Designing a minibinder against shikimate kinase

The target is shikimate kinase from Cytophagales: MLIFLIGMPGSGKSSVGKQLASEWQIPFVDMDELIEQKAQKSIPTIFEQDGEAHFRRLEQAVLHEIIAQPPTTQVIATGGGAPCFFDNMDRINRAGTSVFIDTPLYTIAQRMTNKSQDRPLYQQADYDAMYQKLVHTFGQRKQFYWQANIFLSATELSVPS

The starting design is an 84-residue minibinder: EFKLNFKMELSVKLFIAYMKYIIAFDEFLKENGDDFKEESRKEFQEKIFKLFKKYKSDKDLDKTIDDLDKQFDEFIKELKKKLQ

Co-folded model of the target and the binder:
Amino acid sequence: MLIFLIGMPGSGKSSVGKQLASEWQIPFVDMDELIEQKAQKSIPTIFEQDGEAHFRRLEQAVLHEIIAQPPTTQVIATGGGAPCFFDNMDRINRAGTSVFIDTPLYTIAQRMTNKSQDRPLYQQADYDAMYQKLVHTFGQRKQFYWQANIFLSATELSVPS
Amino acid sequence: EFKLNFKMELSVKLFIAYMKYIIAFDEFLKENGDDFKEESRKEFQEKIFKLFKKYKSDKDLDKTIDDLDKQFDEFIKELKKKLQ
């Protein structure tokens, strides 16, 4: 059983994914790490040298490889844009259970203003510019995130229960 | 393989419990053969859907989790009887 975490960049998919995988005693996989392994480059380097279109093709290829494997129960953190390109969201929902991490954009803006160097599409220097970027991007992406099977409020996931 | 045919908003505690039951049930089905899976999967999904719908607005999450745990154990016990 594949459990896909989807949501905006900075929503906490990786940290939430590791915590949930620990709670359920199953493996955790980060798609961004698999993309970097496949390209043998960091994601910022892929964007700089090869461009976004190439990154999106690598992302699609990694998603297809995960789905093509014999089914195992694991938590998969997706990149923030992964559901939004090609037929990726449809493939995610056919192959497993999708969980939207619904973190408030103001919380994401705070997180990403402090840690933006690893996110080529989010290189804003201050909170207000970051927040405006996130609002715009979410407006374009929400139609894909809203196709998730499960909506999860992430406000409480930072506190173990 | 479980697929949800509906959108569901969950608190963290309910989500952890829900997925725990789905994972445990999937492991039970793998141990007990494929022909059993489709009917039991539908029955399980319907039972879990009714429970989460009933308790979605419940403010006493700890009691809700205890009730869900009991109903899951009873469901597995009944499925084991069908295998005998």
């Amino acid at each position: 059983m594949l459990i896909f975490l989807i949501g905006m960049p900075g929503s906490g998919k990786s940290s939430v994914g590791k915590q949930l995988a620990s709670e359920w005693q199953i493996p955790f996989v980060d798609m961004d790490e698999l993309i970097e392994q496949k390209a043998q480059k960091s994601i910022p380097t892929i964007f700089e040298q090869d461009g976004e279109a190439h990154f999106r093709r690598l992302e699609q290829a990694v998603l297809h490889e995960i789905i093509a494997q014999p089914p195992t129960t694991q938590v998969i953190a997706t990149g923030g844009g992964a559901p939004c390109f090609f037929d990726n969201m449809d493939r995610i929902n056919r192959a497993g259970t999708s969980v939207f991490i619904d973190t408030p954009l103001y919380t994401i803006a705070q997180r990403m203003t402090n840690k933006s160097q690893d996110r080529p599409l989010y290189q804003q220097a201050d909170y207000d510019a970051m927040y405006q970027k996130l609002v715009h991007t979410f407006g374009q992406r929400k139609q894909f995130y809203w196709q998730a099977n499960i909506f999860l409020s992430a406000t409480e996931l930072s506190v173990p229960s | 393989e479980f697929k949800l045919n509906f959108k569901m908003e969950l608190s963290v505690k309910l989500f952890i419990a829900y997925m725990k039951y789905i994972i445990a049930f999937d492991e039970f089905l793998k141990e007990n053969g494929d022909d059993f899976k489709e009917e039991s999967r539908k029955e399980f999904q319907e039972k879990i859907f009714k429970l989460f719908k009933k308790y979605k607005s419940d403010k006493d999450l700890d009691k809700t989790i205890d009730d869900l745990d009991k109903q899951f154990d009873e469901f597995i016990k009944e499925l084991k009887k069908k295998l005998q």

The site has two parts. The binder's short strand, through M8 and L10, pairs backbone to backbone with target N149 and F151. Beside it, the binder's first helix covers a largely hydrophobic patch that includes target M1, I3, L20, W24, V99, I150 and L152. All structures and binding effects here are computed, and nothing has been measured. Mutated positions always belong to the binder.

Problem 1. The first step changes F to L at position 6, a loop residue that grazes target N149, and I to D at position 16, whose backbone hydrogen-bonds to target W24. What should we expect?

Solution. Predicted binding is about the same, so the starting design stays. The pose shifts, and binder L6 has no lasting contact. Binder D16 rests against target W24 but near the like charge of E23, a cost perhaps offset by a new hydrogen bond from binder Y18 to target T97.

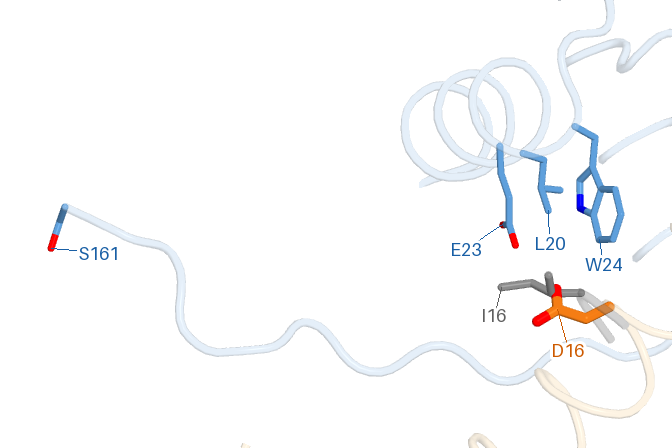
I to D at position 16, with the old side chain gray, the new one orange, and target residues including L20, E23 and W24 blue. These views use one predicted model apiece and draw its polar contacts as dashes; only those that persist from model to model count as bonds in the text.

Problem 2. Binder F15 lies against target L20, W24, V99, I150 and L152. What comes of F to L at position 15?

Solution. The mutation is predicted to weaken binding greatly and is dropped. No reliable pose emerges, which suggests that this particular design depends on the ring's bulk to seat its helix.

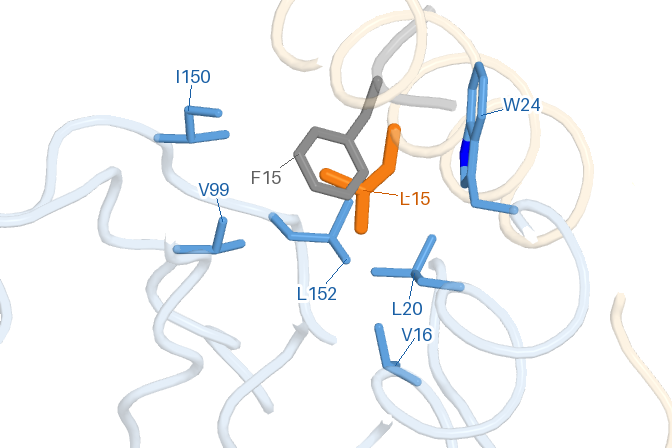
F to L at position 15, among target L20, W24, V99, I150 and L152.

Problem 3. Take F to Q at position 6, which skims target N149, with Y to K at position 18, which leans on target I150. How does the pair fare?

Solution. It is predicted to weaken binding sharply and is discarded. The binder cannot be placed with confidence. Putting a charge against hydrophobic target I150 is a plausible cause, though the two mutations are not separated.

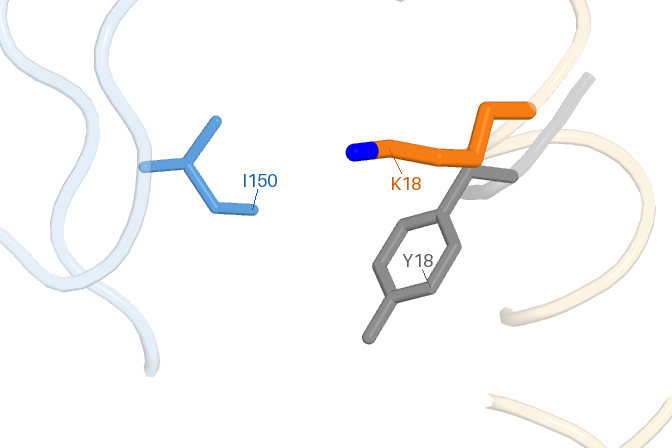
Y to K at position 18, beside target I150.

Problem 4. The binder's first residue has no stable contact with the target. Does E to H at position 1 matter?

Solution. Predicted binding hardly moves, and the starting design remains. Histidine finds no steady partner either, probably leaving the lost charge unfelt.

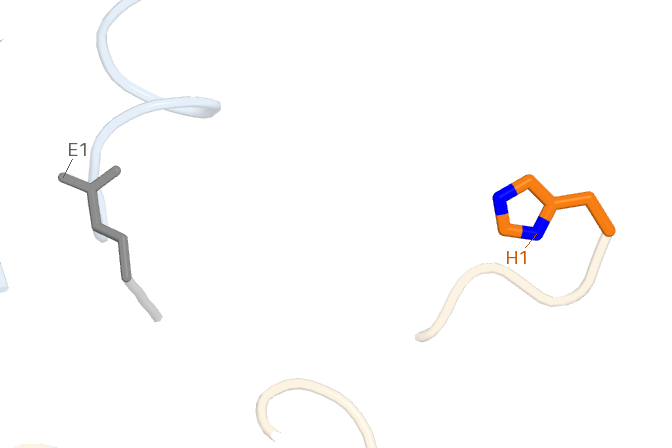
E to H at position 1, with the old binder overlaid on the new pose and no target residue near enough to draw.

Problem 5. This step combines K to F at position 3, L to M at position 10 and F to Y at position 15. The lysine brushes target R94, the leucine pairs with the backbone of target F151, and the phenylalanine sits in the hydrophobic patch. What follows?

Solution. The set is predicted to weaken binding and is not kept. There is no trustworthy pose to inspect. Burying tyrosine's hydroxyl among nonpolar side chains could be costly, but either companion may contribute.

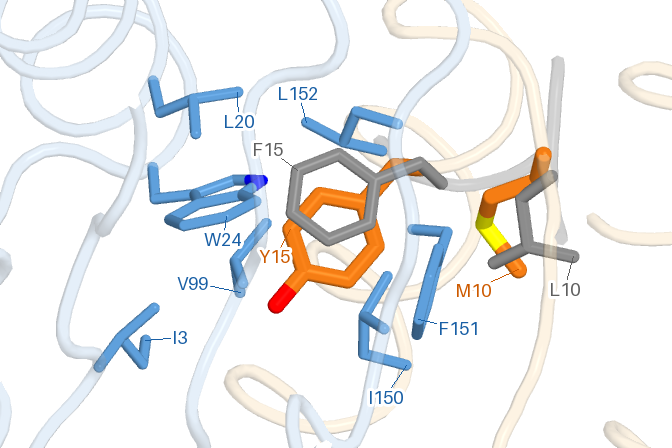
F to Y at position 15 and L to M at position 10, with target L20, W24, V99 and I150 to L152.

Problem 6. Consider E to R at position 9, V to M at position 12 and I to V at position 23. The glutamate lies near target D102, the valine touches target E156 and L157, and the isoleucine meets target M1, W24 and T73. Which way does this go?

Solution. Together they are predicted to strengthen binding, and all three enter the best design so far. Binder R9 forms a salt bridge with target D102 and lies against F151. Binder M12 reaches target V16, Q19, L152 and E156, while binder V23 keeps only target W24. The strand pairing also extends, joining binder L10 to target S153. Turning repulsion into attraction and reaching further into the patch probably both help, but no mutation can be credited alone.

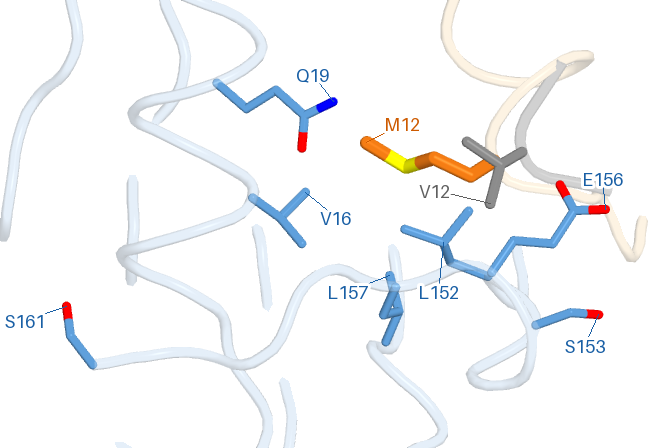
V to M at position 12, near target V16, Q19, L152, E156 and L157.

Problem 7. Binder M19 contacts target I3 and W24. What does M to V at position 19 do?

Solution. It is predicted to strengthen binding and is carried forward. Valine keeps both contacts and adds target L20, and the backbone of binder I16 regains a hydrogen bond to target W24 lost in step 6. The compact side chain may let the helix settle closer.

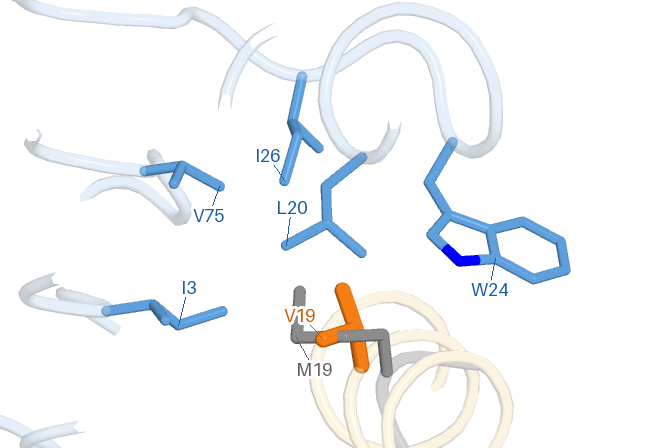
M to V at position 19, facing target I3, L20 and W24.

Problem 8. Now come M to V at position 8, I to V at position 16 and D to E at position 26. The methionine pairs with target N149 and F151 and touches I150, the isoleucine rests on and hydrogen-bonds to target W24, and the aspartate hydrogen-bonds to target T73. What is the net effect?

Solution. Binding is predicted to stay about level, so none is adopted. Binder V8 keeps the pairing but leaves target I150, binder V16 touches target W24 without the hydrogen bond, and binder E26 only grazes target M1 and T73. The lost contacts seem to matter little here.

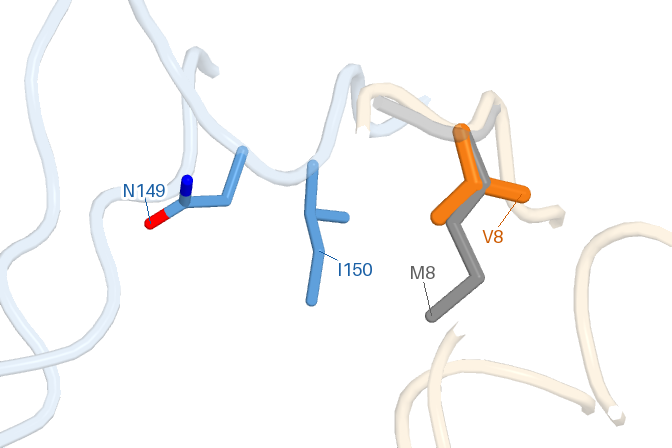
M to V at position 8, beside target N149 and I150.

Problem 9. What about M to L at position 8 alone, replacing the same methionine on target I150?

Solution. Again predicted binding is essentially unchanged, and methionine stays. Leucine loses that side-chain contact but preserves the bonds to target N149 and F151. This position appears to work mainly through its backbone.

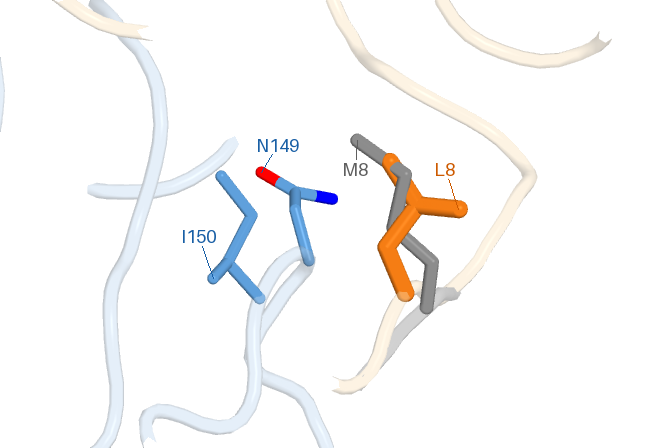
M to L at position 8, beside target N149 and I150.

Problem 10. Binder K7 hydrogen-bonds to the backbone of target W146 and touches Q147, while binder V19 sits against target I3, L20 and W24. How do K to E at position 7 and V to I at position 19 fare?

Solution. They are predicted to weaken binding and are set aside. Isoleucine keeps valine's partners, but the pose shifts and binder E7 pairs with the backbone of target N149. Despite new loop contacts, binder K3 loses a salt bridge to target D90, and binder F15 leaves target I150. Either the reversed charge or the added bulk could be responsible.

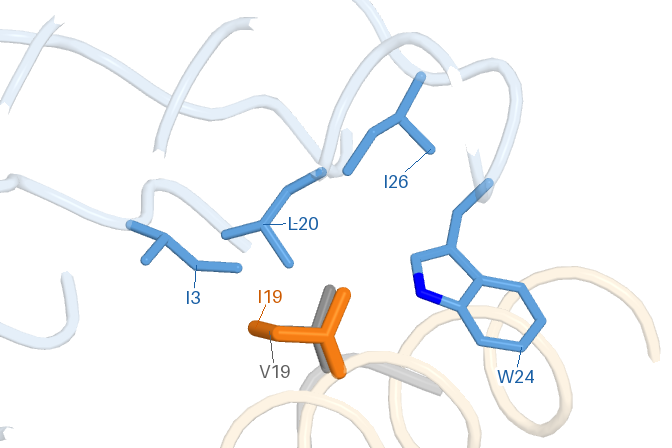
V to I at position 19, facing target I3, L20, W24 and I26.

Problem 11. Try R to N at position 9, K to L at position 20 and K to D at position 42. The arginine bridges to target D102 and contacts F151 and S153, the first lysine lies on target W24, and the other, in the second helix, just reaches target R94. What happens?

Solution. The step is predicted to weaken binding severely and is rejected. With no dependable pose, we can only suspect the salt bridge, which neutral asparagine cannot make. The other mutations also make the binder more negative and may share the blame.

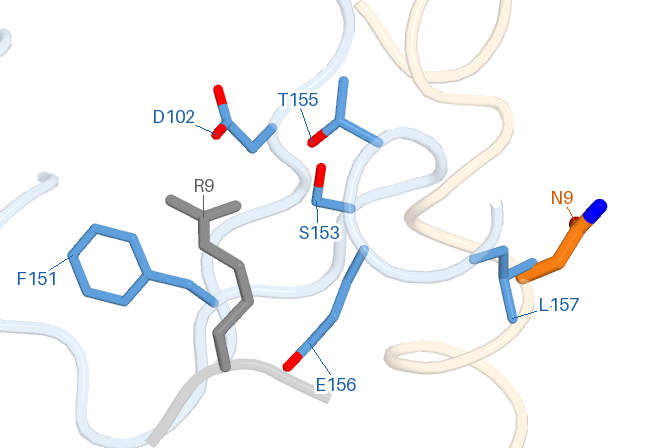
R to N at position 9, overlaid on the earlier design's pose, near target D102, F151 and S153.

Problem 12. Suppose we make L to V at position 10, D to L at position 26 and R to E at position 41. The leucine touches target I150 and pairs with F151 and S153, the aspartate bonds to target T73, and the arginine skims target M1 and P71. What results?

Solution. This combination is predicted to weaken binding greatly and is not retained. Binder V10 keeps its backbone pairing but loses target I150, binder L26 trades its hydrogen bond for contact with target M1, and binder E41 has no steady partner. The bonds from binder K3 to target D90 and binder I16 to target W24 also disappear. These losses may add up, though their shares are unknown.

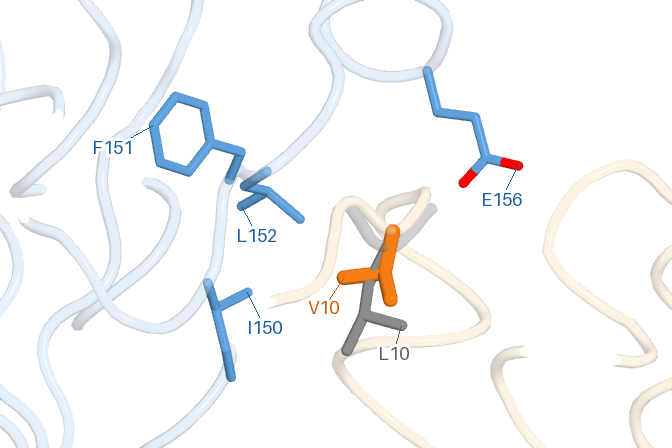
L to V at position 10, with target I150, F151, L152 and E156.

Problem 13. Binder Y18 now hydrogen-bonds to target T97 and rests against both it and I150. What does Y to F at position 18 do?

Solution. Predicted binding holds about steady, and tyrosine stays. Phenylalanine keeps both packing contacts without the hydrogen bond, so the ring seems to matter more than the hydroxyl.

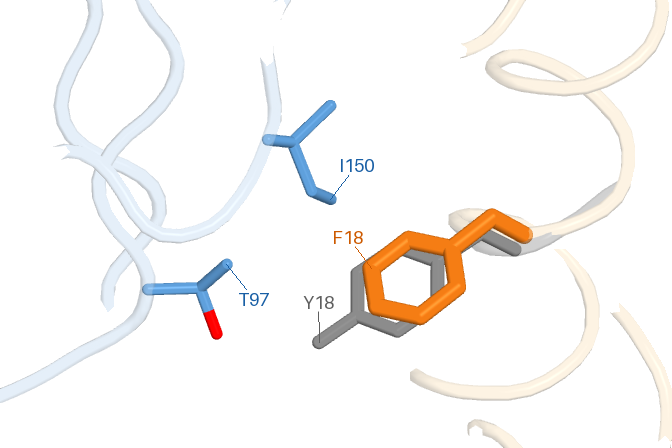
Y to F at position 18, beside target T97 and I150.

Problem 14. Binder F15 now touches target L20, V99, I150 and L152, while binder F36, in a loop, has no regular target contact. What do F to L at position 15 and F to H at position 36 bring?

Solution. They are predicted to strengthen binding, and both join the best design so far. Leucine keeps the ring's partners, and histidine makes no steady contact. Binder M12 gains target Q19 and L20, and binder I16 gains target E23. Compare step 2, where the same leucine fares badly. The intervening mutations may have reseated the helix so that a smaller residue fits, although an indirect effect of position 36 cannot be excluded.

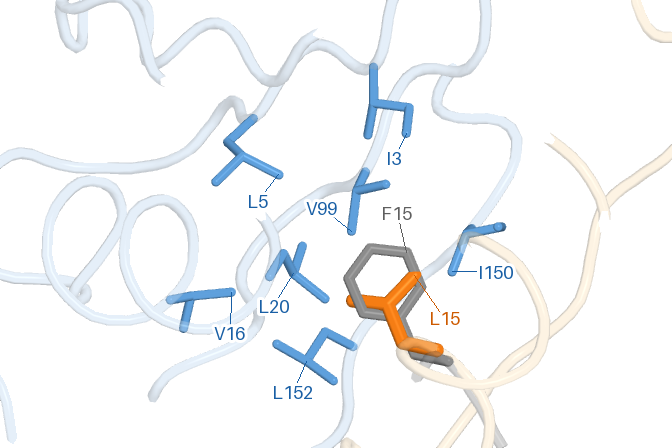
F to L at position 15, among target L20, V99, I150 and L152.

Problem 15. Binder L4 touches target T97 and N149, and binder I16 touches target E23 and W24, each also making a backbone hydrogen bond. What of L to I at position 4 with I to L at position 16?

Solution. There is little predicted change in binding, and neither is kept. Binder I4 loses steady contact, while binder L16 meets target L20 and E23 and retains the bond to W24. New contacts from binder R41 and Q45 to target M1 may compensate.

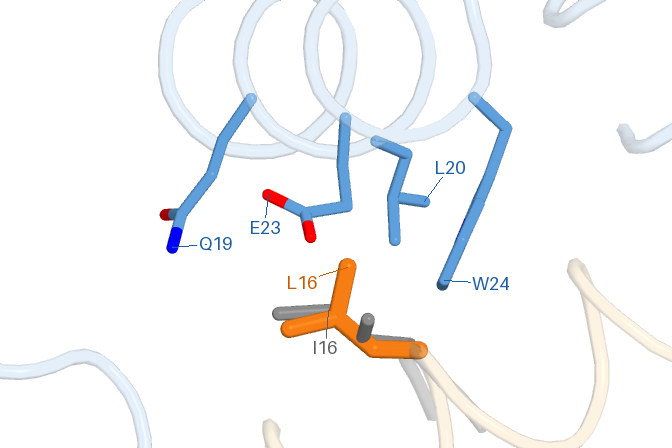
I to L at position 16, near target Q19, L20, E23 and W24.

Problem 16. Binder E1 now lightly touches target R94. What does E to H at position 1 do in this setting?

Solution. Predicted binding is much the same, so glutamate remains. Histidine makes the same glancing contact, probably too slight to matter.

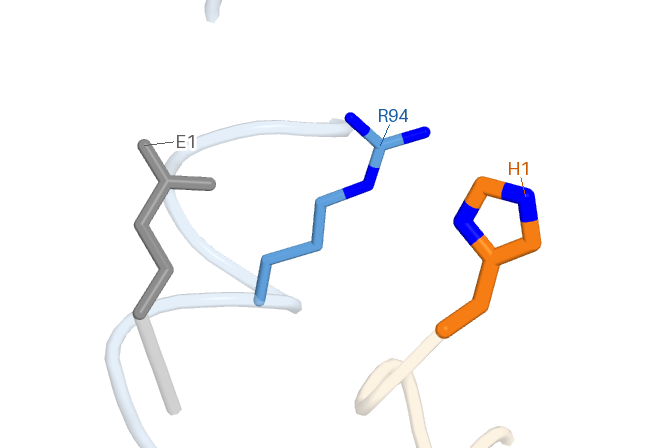
E to H at position 1, near target R94, with the old binder overlaid on the new pose.

The best design overall comes from step 14 and is predicted to bind far more strongly than the start, with a confidently modelled interface. It carries R9, M12, L15, V19, V23 and H36: EFKLNFKMRLSMKLLIAYVKYIVAFDEFLKENGDDHKEESRKEFQEKIFKLFKKYKSDKDLDKTIDDLDKQFDEFIKELKKKLQ

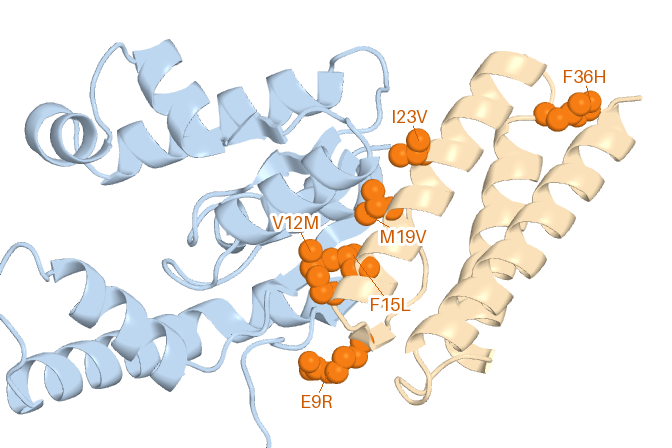
The whole final complex, with the target pale blue, the binder pale orange, and side chains that differ from the start as orange spheres.

What, then, does this target want? The predictions favor a binder strand whose positions 8 and 10 pair with the backbone of target N149, F151 and S153. Position 8 accepts methionine, valine or leucine. The best design keeps leucine at 10 against target I150 and places arginine at 9 opposite target D102. In the preceding loop, lysines at 3 and 7 reach target D90 and the backbone of target W146.

Along the helix, the predictions favor hydrophobic side chains of fitting size: a long methionine at 12, a compact valine at 19, an aromatic ring at 18, and leucine at 15, though only alongside the other retained mutations. They disfavor combinations that remove the positive charge at 7 or 9, put lysine at 18 or tyrosine at 15, or shorten position 10, with the caution that each of these is seen only together with other mutations.